Substitutions in a minibinder against a Mycoplasmatota Impact N-terminal domain-containing protein

Target, an Impact N-terminal domain-containing protein from Mycoplasmatota: MDELIIKKSRFISFVYLIKSKEHIKKVIDTLWLEHKKARHICYAFNFIDENGIINAGFNDDGEPKNTAGKAIYDIILLKKMSNVLVVTIRYFGGILLGAGGLIKAYRKSSSNAINSFIERG

Starting minibinder, 73 residues: PDLSDEEFRAFVLKLGRMAHERSPDQPLTYRFERNTVDPAAASGGRGRVVETIQATFTPEELAAVLPRLEAQQ

Here is the predicted structure of the unmutated complex.
């Protein structure tokens, strides 16, 4: 499990294949149980559900609006990923990164995770 | 209001094209979700308020809109 450390904050990202919002809920709930000390669990997704309805979105989970989940979402689009959930877990390190720093960290962590996901195929 | 141009473009260009090609005679419905921090829960919440935007396109509407959006790439 690779983690990104920036100003002592730890960012850990995971990629999942998904087909439903219920699946997203189960993944997020499980990650909170496994990472009880996480400050934020942010995520973004897109998928076509079993009824042919396109679902997309993101969740910043208490980070500044449009700095975390939005950053992950932008990476999903940039890398042309479909039917995925990308989750980034952050442990606060005691040093503030600012909005620009947060965006860069979430982009880098999610990008690394997506690249690794593609390589494992 | 409507999705931002960025959100709409992303939704339509990637998944909308795929879904339309698989079922060109069917309407396409999409849902876009983003969190909105509930002020009452912001200090103790985790972005629990979800803002949802939903729209349905007829096959004719998709045929008209997809090429325009793709041309703006």
């Amino acid at each position: 499990m690779d983690e990104l450390i920036i100003k002592k904050s730890r960012f850990i990202s995971f990629v999942y294949l998904i087909k439903s919002k219920e699946h997203i809920k189960k993944v997020i709930d499980t990650l909170w149980l496994e990472h009880k000390k996480a400050r934020h669990i942010c995520y973004a997704f897109n998928f076509i559900d079993e009824n042919g309805i396109i679902n997309a979105g993101f969740n910043d989970d208490g980070e500044p609006k449009n700095t975390a989940g939005k950053a992950i979402y932008d990476i999903i689009l940039l890398k042309k990923m479909s039917n995925v959930l990308v989750v980034t877990i952050r442990y606060f390190g005691g040093i503030l990164l600012g909005a620009g720093g947060l965006i860069k960290a979430y982009r880098k962590s999610s990008s690394n995770a997506i690249n690794s996901f593609i390589e494992r195929g | 209001p409507d999705l931002s141009d960025e959100e709409f473009r992303a939704f339509v260009l990637k998944l909308g094209r795929m879904a339309h090609e698989r079922s060109p005679d069917q309407p396409l419905t999409y849902r876009f979700e983003r969190n909105t921090v509930d002020p009452a829960a912001a200090s103790g919440g985790r972005g629990r308020v979800v803002e949802t935007i939903q729209a349905t396109f007829t096959p004719e509407e998709l045929a008209a809109v997809l090429p325009r959006l793709e041309a703006q790439q």

The site on the target comprises a strand running from Ile53 to Asn59, the loop that follows it from Asp60 to Asn66, and a helix bearing Lys70, Tyr73, Asp74 and Leu77. Lys21, Asn46, Asp49 and the loop residues Lys80 to Ser82 complete it. All structures and binding outcomes described here are computed, and none comes from a measurement.

The first candidate carries F11L and K14D in the binder's first helix. In this binder, the pair is not predicted to alter binding appreciably. One substitution replaces an aromatic ring and the other reverses a charge, but neither this candidate nor the starting design can be placed reliably on the target, so contacts cannot be compared. The starting design is retained.

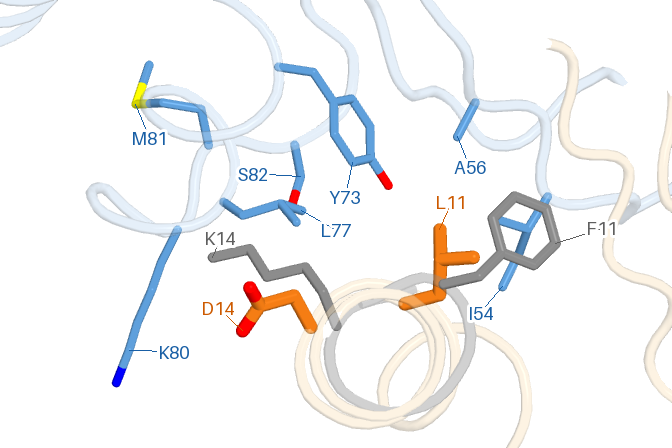
F11L and K14D, with old side chains in gray, new ones in orange and target residues, including Ile54, Tyr73, Leu77 and Lys80, in blue. Dashes in these pictures mark polar contacts in a single prediction; a bond that most other predictions lack is treated as absent in the text.

Introduced into the same helix, E7D is a large improvement for predicted binding. The binder now takes a defined position, with Asp7 forming a salt bridge to target Lys70 and a backbone hydrogen bond to target Tyr73, despite the like charge of target Asp74 nearby. Aspartate is one methylene shorter than glutamate and may hold the charge at a more suitable distance, although no dependable Glu7 structure is available for comparison. This candidate becomes the best design so far.

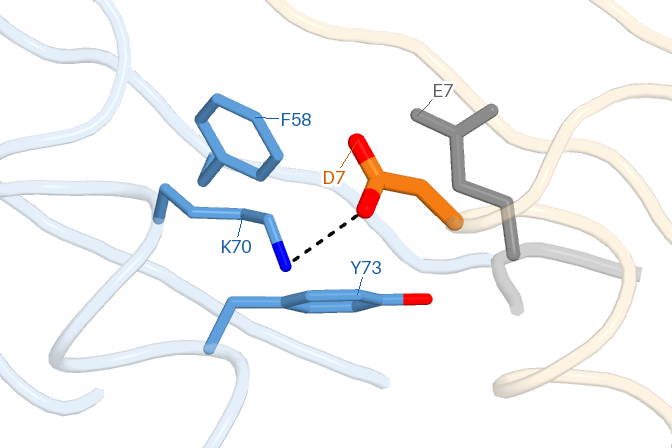
E7D beside target Phe58, Lys70 and Tyr73.

After N35Y and V37Y in the binder's first strand, predicted binding is sharply reduced. Beforehand, binder Asn35 pairs its backbone with target Phe58 and Asp60, and binder Val37 rests against target Asp61 and Gly62. With the tyrosines, no reliable arrangement remains. Two bulky rings may crowd the target's loop, but their effects cannot be separated, and neither is kept.

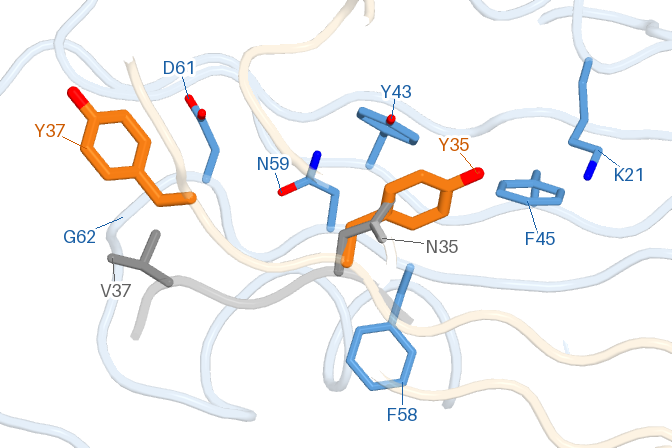
N35Y and V37Y with target residues including Phe58, Asn59, Asp61 and Gly62.

The D7L and T29F form of the binder is expected to grip the target far less tightly, and its placement becomes uncertain. Leucine cannot reproduce the salt bridge to target Lys70. Phenylalanine adds bulk where binder Thr29 touches target Ile53 and pairs with the backbone of target Ile54. Either change could be responsible, and both are dropped.

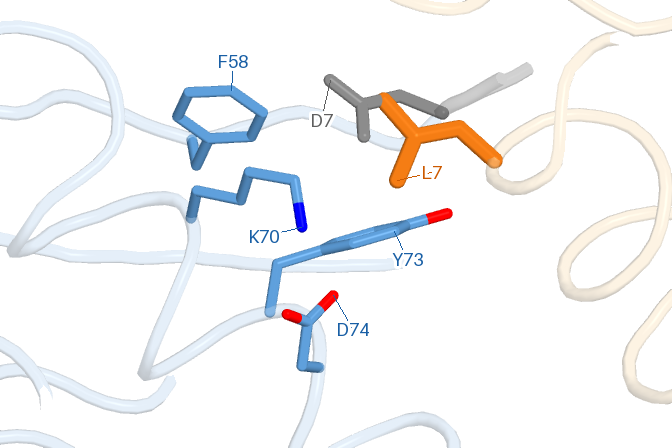
D7L beside target Phe58, Lys70, Tyr73 and Asp74.

The Y30F candidate is assessed next, and its computed binding is much stronger than that of the best design so far. Both rings lie against target Ile54, so removing the hydroxyl may simply suit a nonpolar environment. Elsewhere, binder Arg48 replaces Val37 in contact with target Asp61, and binder Arg46 leaves target Trp32. These shifts do not readily explain the size of the gain. Y30F is carried forward with E7D.

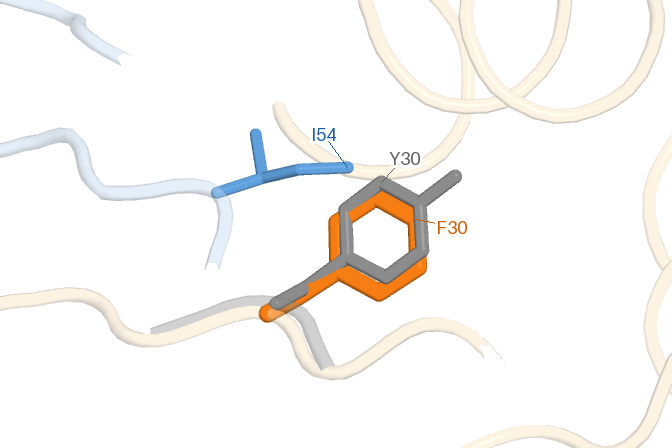
Y30F next to target Ile54.

In this binder, N35E leaves predicted binding about the same. Glu35 preserves the backbone hydrogen bonds to target Phe58 and Asp60 and the contact with target Asn59, to which it adds a hydrogen bond. That addition brings no evident benefit, perhaps because water competes for such polar groups. The candidate is not adopted.

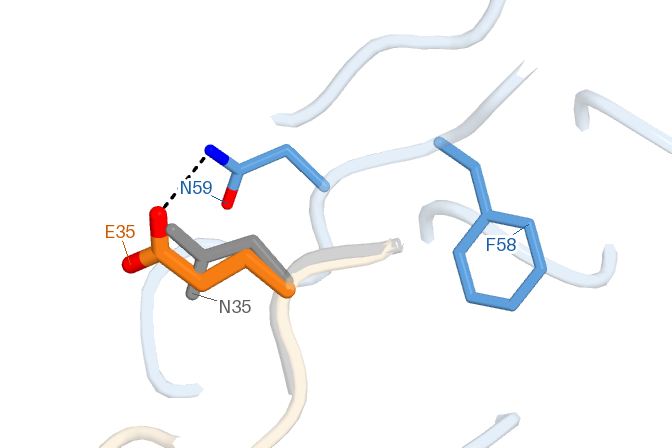
N35E beside target Phe58 and Asn59.

Introduced together, K14V and N35E are an improvement for predicted binding. Binder Lys14 touches target Leu77, whereas Val14 touches both Leu77 and Lys80. Binder Glu35 again forms a hydrogen bond to target Asn59, and binder Asp7 gains contact with target Tyr73. Since N35E alone is neutral, the gain probably comes from K14V or from the combination. Valine plausibly offers nonpolar surface while removing a positive charge near target Lys80. Both substitutions join the best design so far.

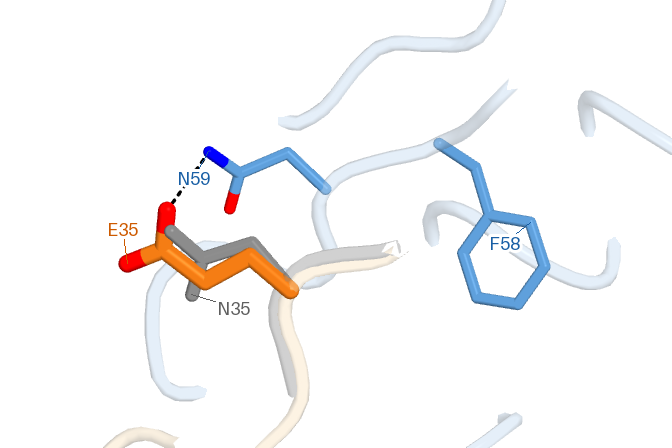
N35E, in the candidate that also carries K14V, with target Phe58 and Asn59.

Modelled binding to the target after F32I and R48P is reduced. Binder Phe32 lies against target Gly57, Phe58 and Tyr73, while the smaller Ile32 reaches only Ala56 and Tyr73. In the binder's second strand, Pro48 gives up the arginine's salt bridge to target Asp61 and makes no lasting contact. Proline also tends to disrupt strands, so either substitution could contribute. Neither is kept.

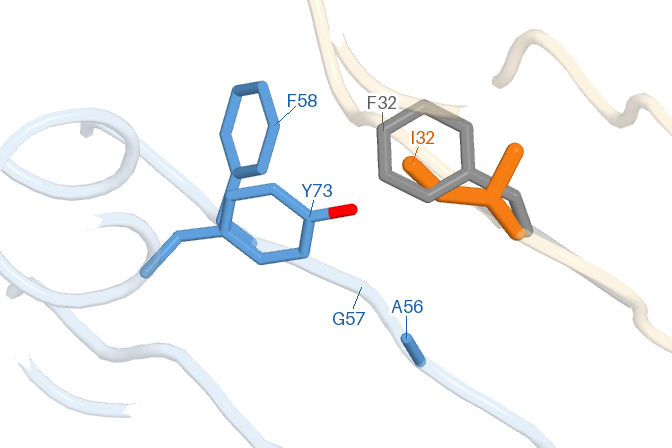
F32I among target Ala56, Gly57, Phe58 and Tyr73.

The F8V and R22F form of the binder is predicted to hold the target much less tightly. Binder Phe8 only grazes target Tyr73, Val8 has no persistent target contact, and position 22 has none with either side chain. The interface therefore does not explain so large a loss. An effect on the binder's own fold is possible, and the pair is discarded.

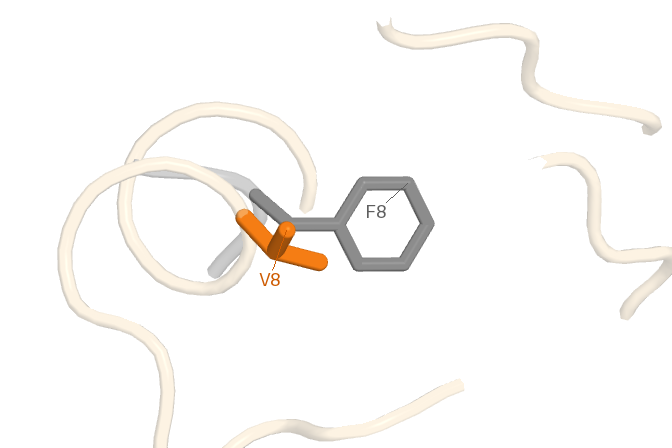
F8V, with no target residue near enough to be drawn.

For the candidate carrying F11L alone, computed binding is on par with that of the best design so far. Binder Phe11 covers target Ile54, Asn55 and Ala56, whereas Leu11 meets only Ala56. The salt bridge from binder Arg48 to target Asp61 disappears, and binder Arg31 gains a hydrogen bond to target Asn55. A smaller hydrophobic side chain appears adequate here, but Phe11 stays.

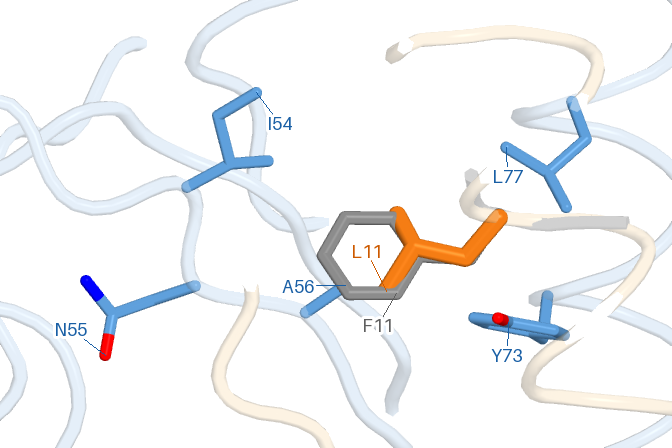
F11L with target Ile54, Asn55, Ala56, Tyr73 and Leu77.

In this binder, L15F makes no clear difference to predicted binding. Leu15, in the first helix, touches target Asn46 and Ile54. The ring keeps Asn46 and extends to target Leu77, Met81 and Ser82, but both it and binder Leu28 lose contact with Ile54. The wider reach offers no apparent advantage, and Leu15 is retained.

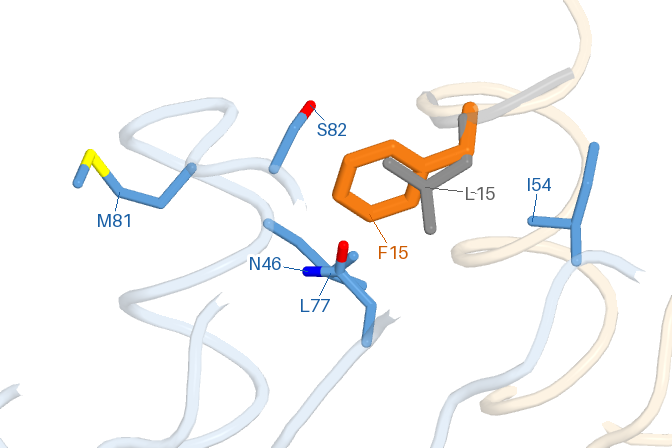
L15F among target Asn46, Ile54, Leu77, Met81 and Ser82.

Introduced into this binder, L15E and L28F are a setback for predicted binding. Glu15 forms a hydrogen bond to target Asn46 but leaves target Ile54, which position 28 touches with either side chain. Binder Asp7 also loses its contact and backbone hydrogen bond with target Tyr73. A carboxylate in partly nonpolar surroundings may be costly, although a contribution from L28F cannot be excluded. Both are set aside.

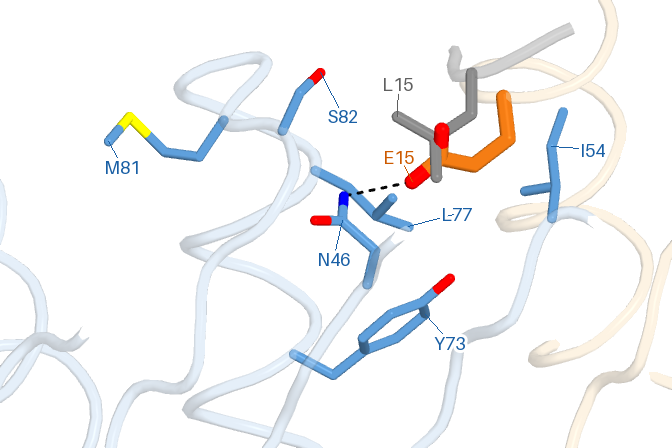
L15E with target residues including Asn46, Ile54, Tyr73 and Leu77.

After F32L, binding to the target is computed to be reduced. Like isoleucine, leucine touches target Ala56 and Tyr73 and gives up Gly57 and Phe58. This time the substitution stands alone, so the loss can be assigned to binder position 32. A flat ring probably covers the surface over target Gly57, which has no side chain, better than either branched residue does. Phe32 is kept.

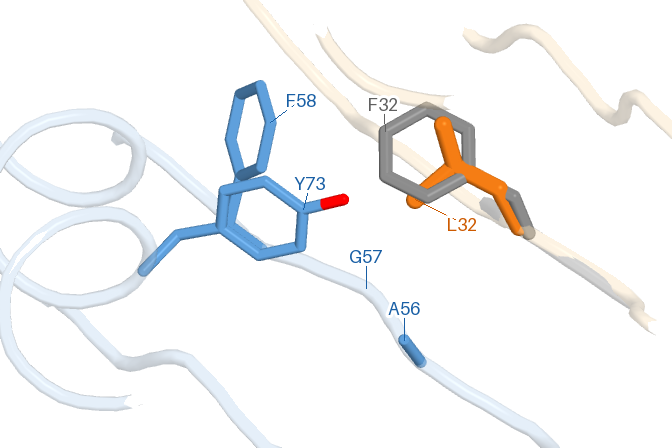
F32L among target Ala56, Gly57, Phe58 and Tyr73.

The T36D form of the binder is expected to grip the target about as tightly. Binder Thr36 leans on target Lys65, whereas Asp36 forms hydrogen bonds to the backbone of target Asp61 and Gly62, close to the negative charge of target Asp60. Binder Glu35 gains a salt bridge to target Lys21 and a hydrogen bond to target Tyr43, while binder Arg48 loses its bridge to Asp61. The gains and costs may cancel, and T36D is not adopted.

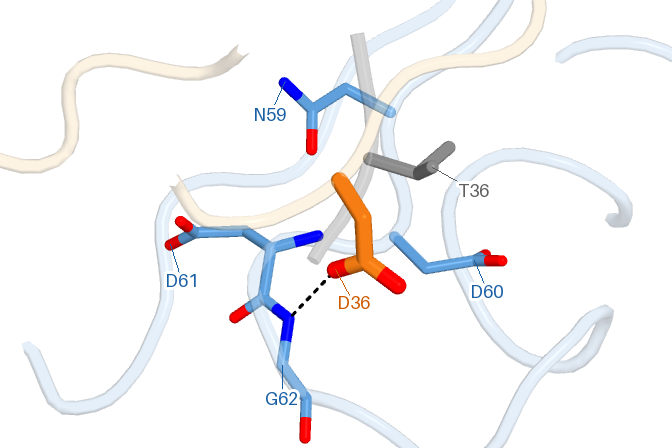
T36D near target Asn59 to Gly62, with the old binder superimposed on the new pose.

The L15A candidate has predicted binding comparable to that of the best design so far. Alanine loses the leucine's contact with target Asn46 and only brushes target Ile54. Because alanine, leucine and phenylalanine fare alike, side-chain size at binder position 15 seems to matter little among these nonpolar residues. Leu15 remains.

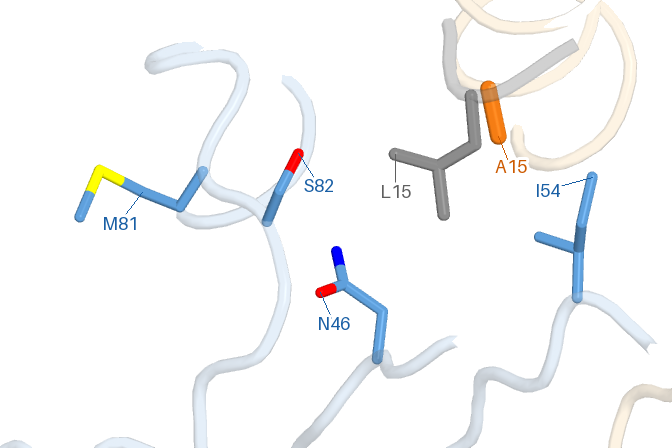
L15A with target Asn46, Ile54, Met81 and Ser82.

In this binder, A10R with V37T does not noticeably alter modelled binding. Binder Ala10 scarcely reaches target Leu77. Arg10 lies against it and forms a salt bridge to target Asp74, but also approaches the positive charge of target Lys70. Binder Thr37 exchanges the valine's contact with target Gly62 for glancing contacts along that loop, and binder Arg48 loses its salt bridge. These effects may offset one another, and neither substitution is kept.

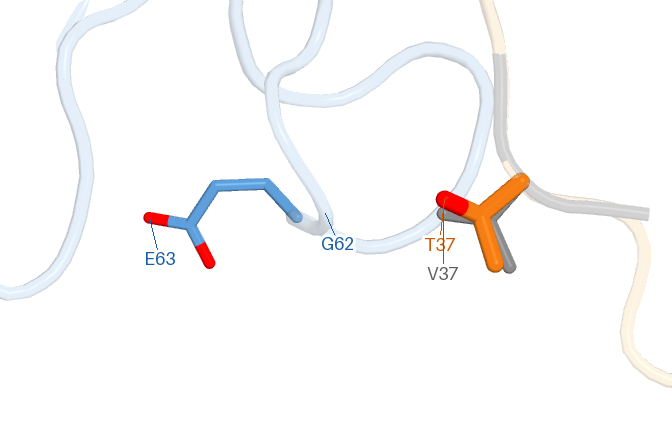
V37T beside target Gly62 and Glu63.

Introduced into the first strand, R34D is a major setback for predicted binding. Binder Arg34 rests against target Phe58, which the short aspartate hardly reaches. Binder Glu35 also loses its backbone pairing with target Asp60, and binder Thr36 leaves target Lys65. The long arginine probably helps seat this end of the strand, and a negative charge may be poorly suited to the acidic loop nearby. Arg34 is retained.

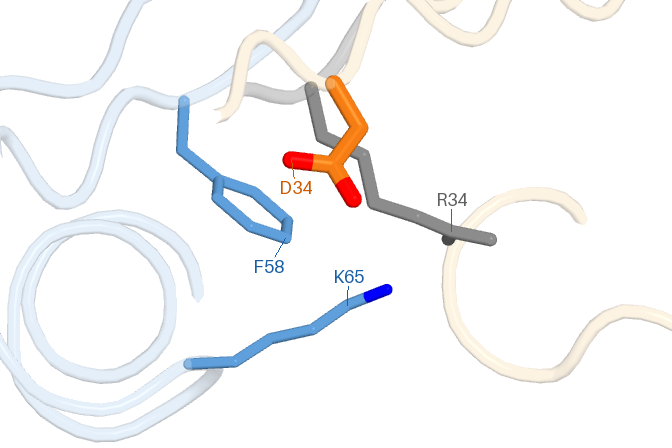
R34D with target Phe58 and Lys65.

Predicted binding after F30L is essentially unchanged. Leu30 makes only marginal contact with target Ile54, where the ring lay against it. Binder Leu15 and Leu28 also leave Ile54, while Leu15 reaches target Leu77 and binder Arg31 bonds to target Asn55. Since leucine matches phenylalanine, the earlier disadvantage of tyrosine more likely reflects its hydroxyl than the extent of contact. Phe30 stays.

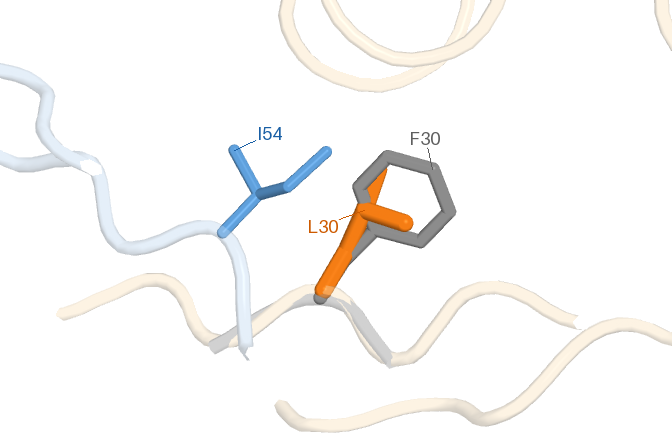
F30L next to target Ile54.

The best design overall carries E7D, K14V, Y30F and N35E, has a confidently modelled interface, and is predicted to bind far better than the starting design. Its sequence is: PDLSDEDFRAFVLVLGRMAHERSPDQPLTFRFERETVDPAAASGGRGRVVETIQATFTPEELAAVLPRLEAQQ

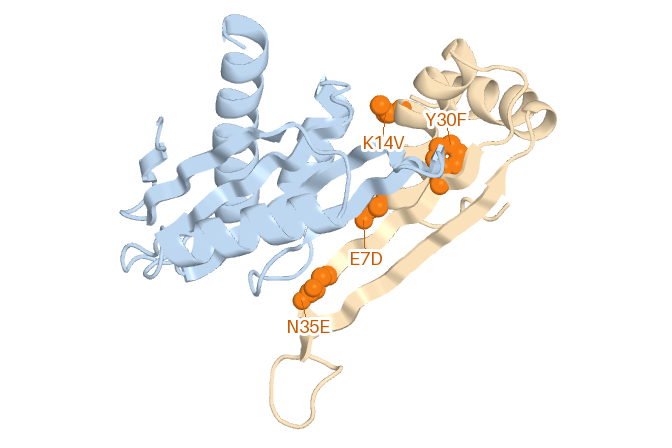
The whole final complex, with the target in pale blue, the binder in pale orange and the side chains that differ from the start as orange spheres.

The predictions favor a binder that pairs a strand with the target's strand and lays a helix alongside. Binder Thr29, Arg31, Glu33 and Glu35 make backbone hydrogen bonds along target Ile54, Ala56, Phe58 and Asp60. Salt bridges join binder Arg31, Glu33 and Arg48 to target Asp49, Lys21 and Asp61, respectively, although the first two are untested and the last is lost in several neutral candidates. On the binder's strand, the preferred side chains are a nonpolar phenylalanine or leucine at 30, a flat phenylalanine ring at 32 and a long arginine at 34. On its helix, they are a short aspartate at 7, facing target Lys70, and probably valine at 14, near target Leu77, a choice tested only with Glu35. Binder position 11 accepts leucine, and position 15 accepts nonpolar residues of varied size.

The predictions disfavor glutamate at binder position 7, tyrosine at 30, branched aliphatic residues at 32 and aspartate at 34. They also disfavor the pairs N35Y with V37Y, D7L with T29F, F32I with R48P, L15E with L28F, and F8V with R22F, although the share of each substitution is unresolved. The last pair suggests that even positions with little target contact need care.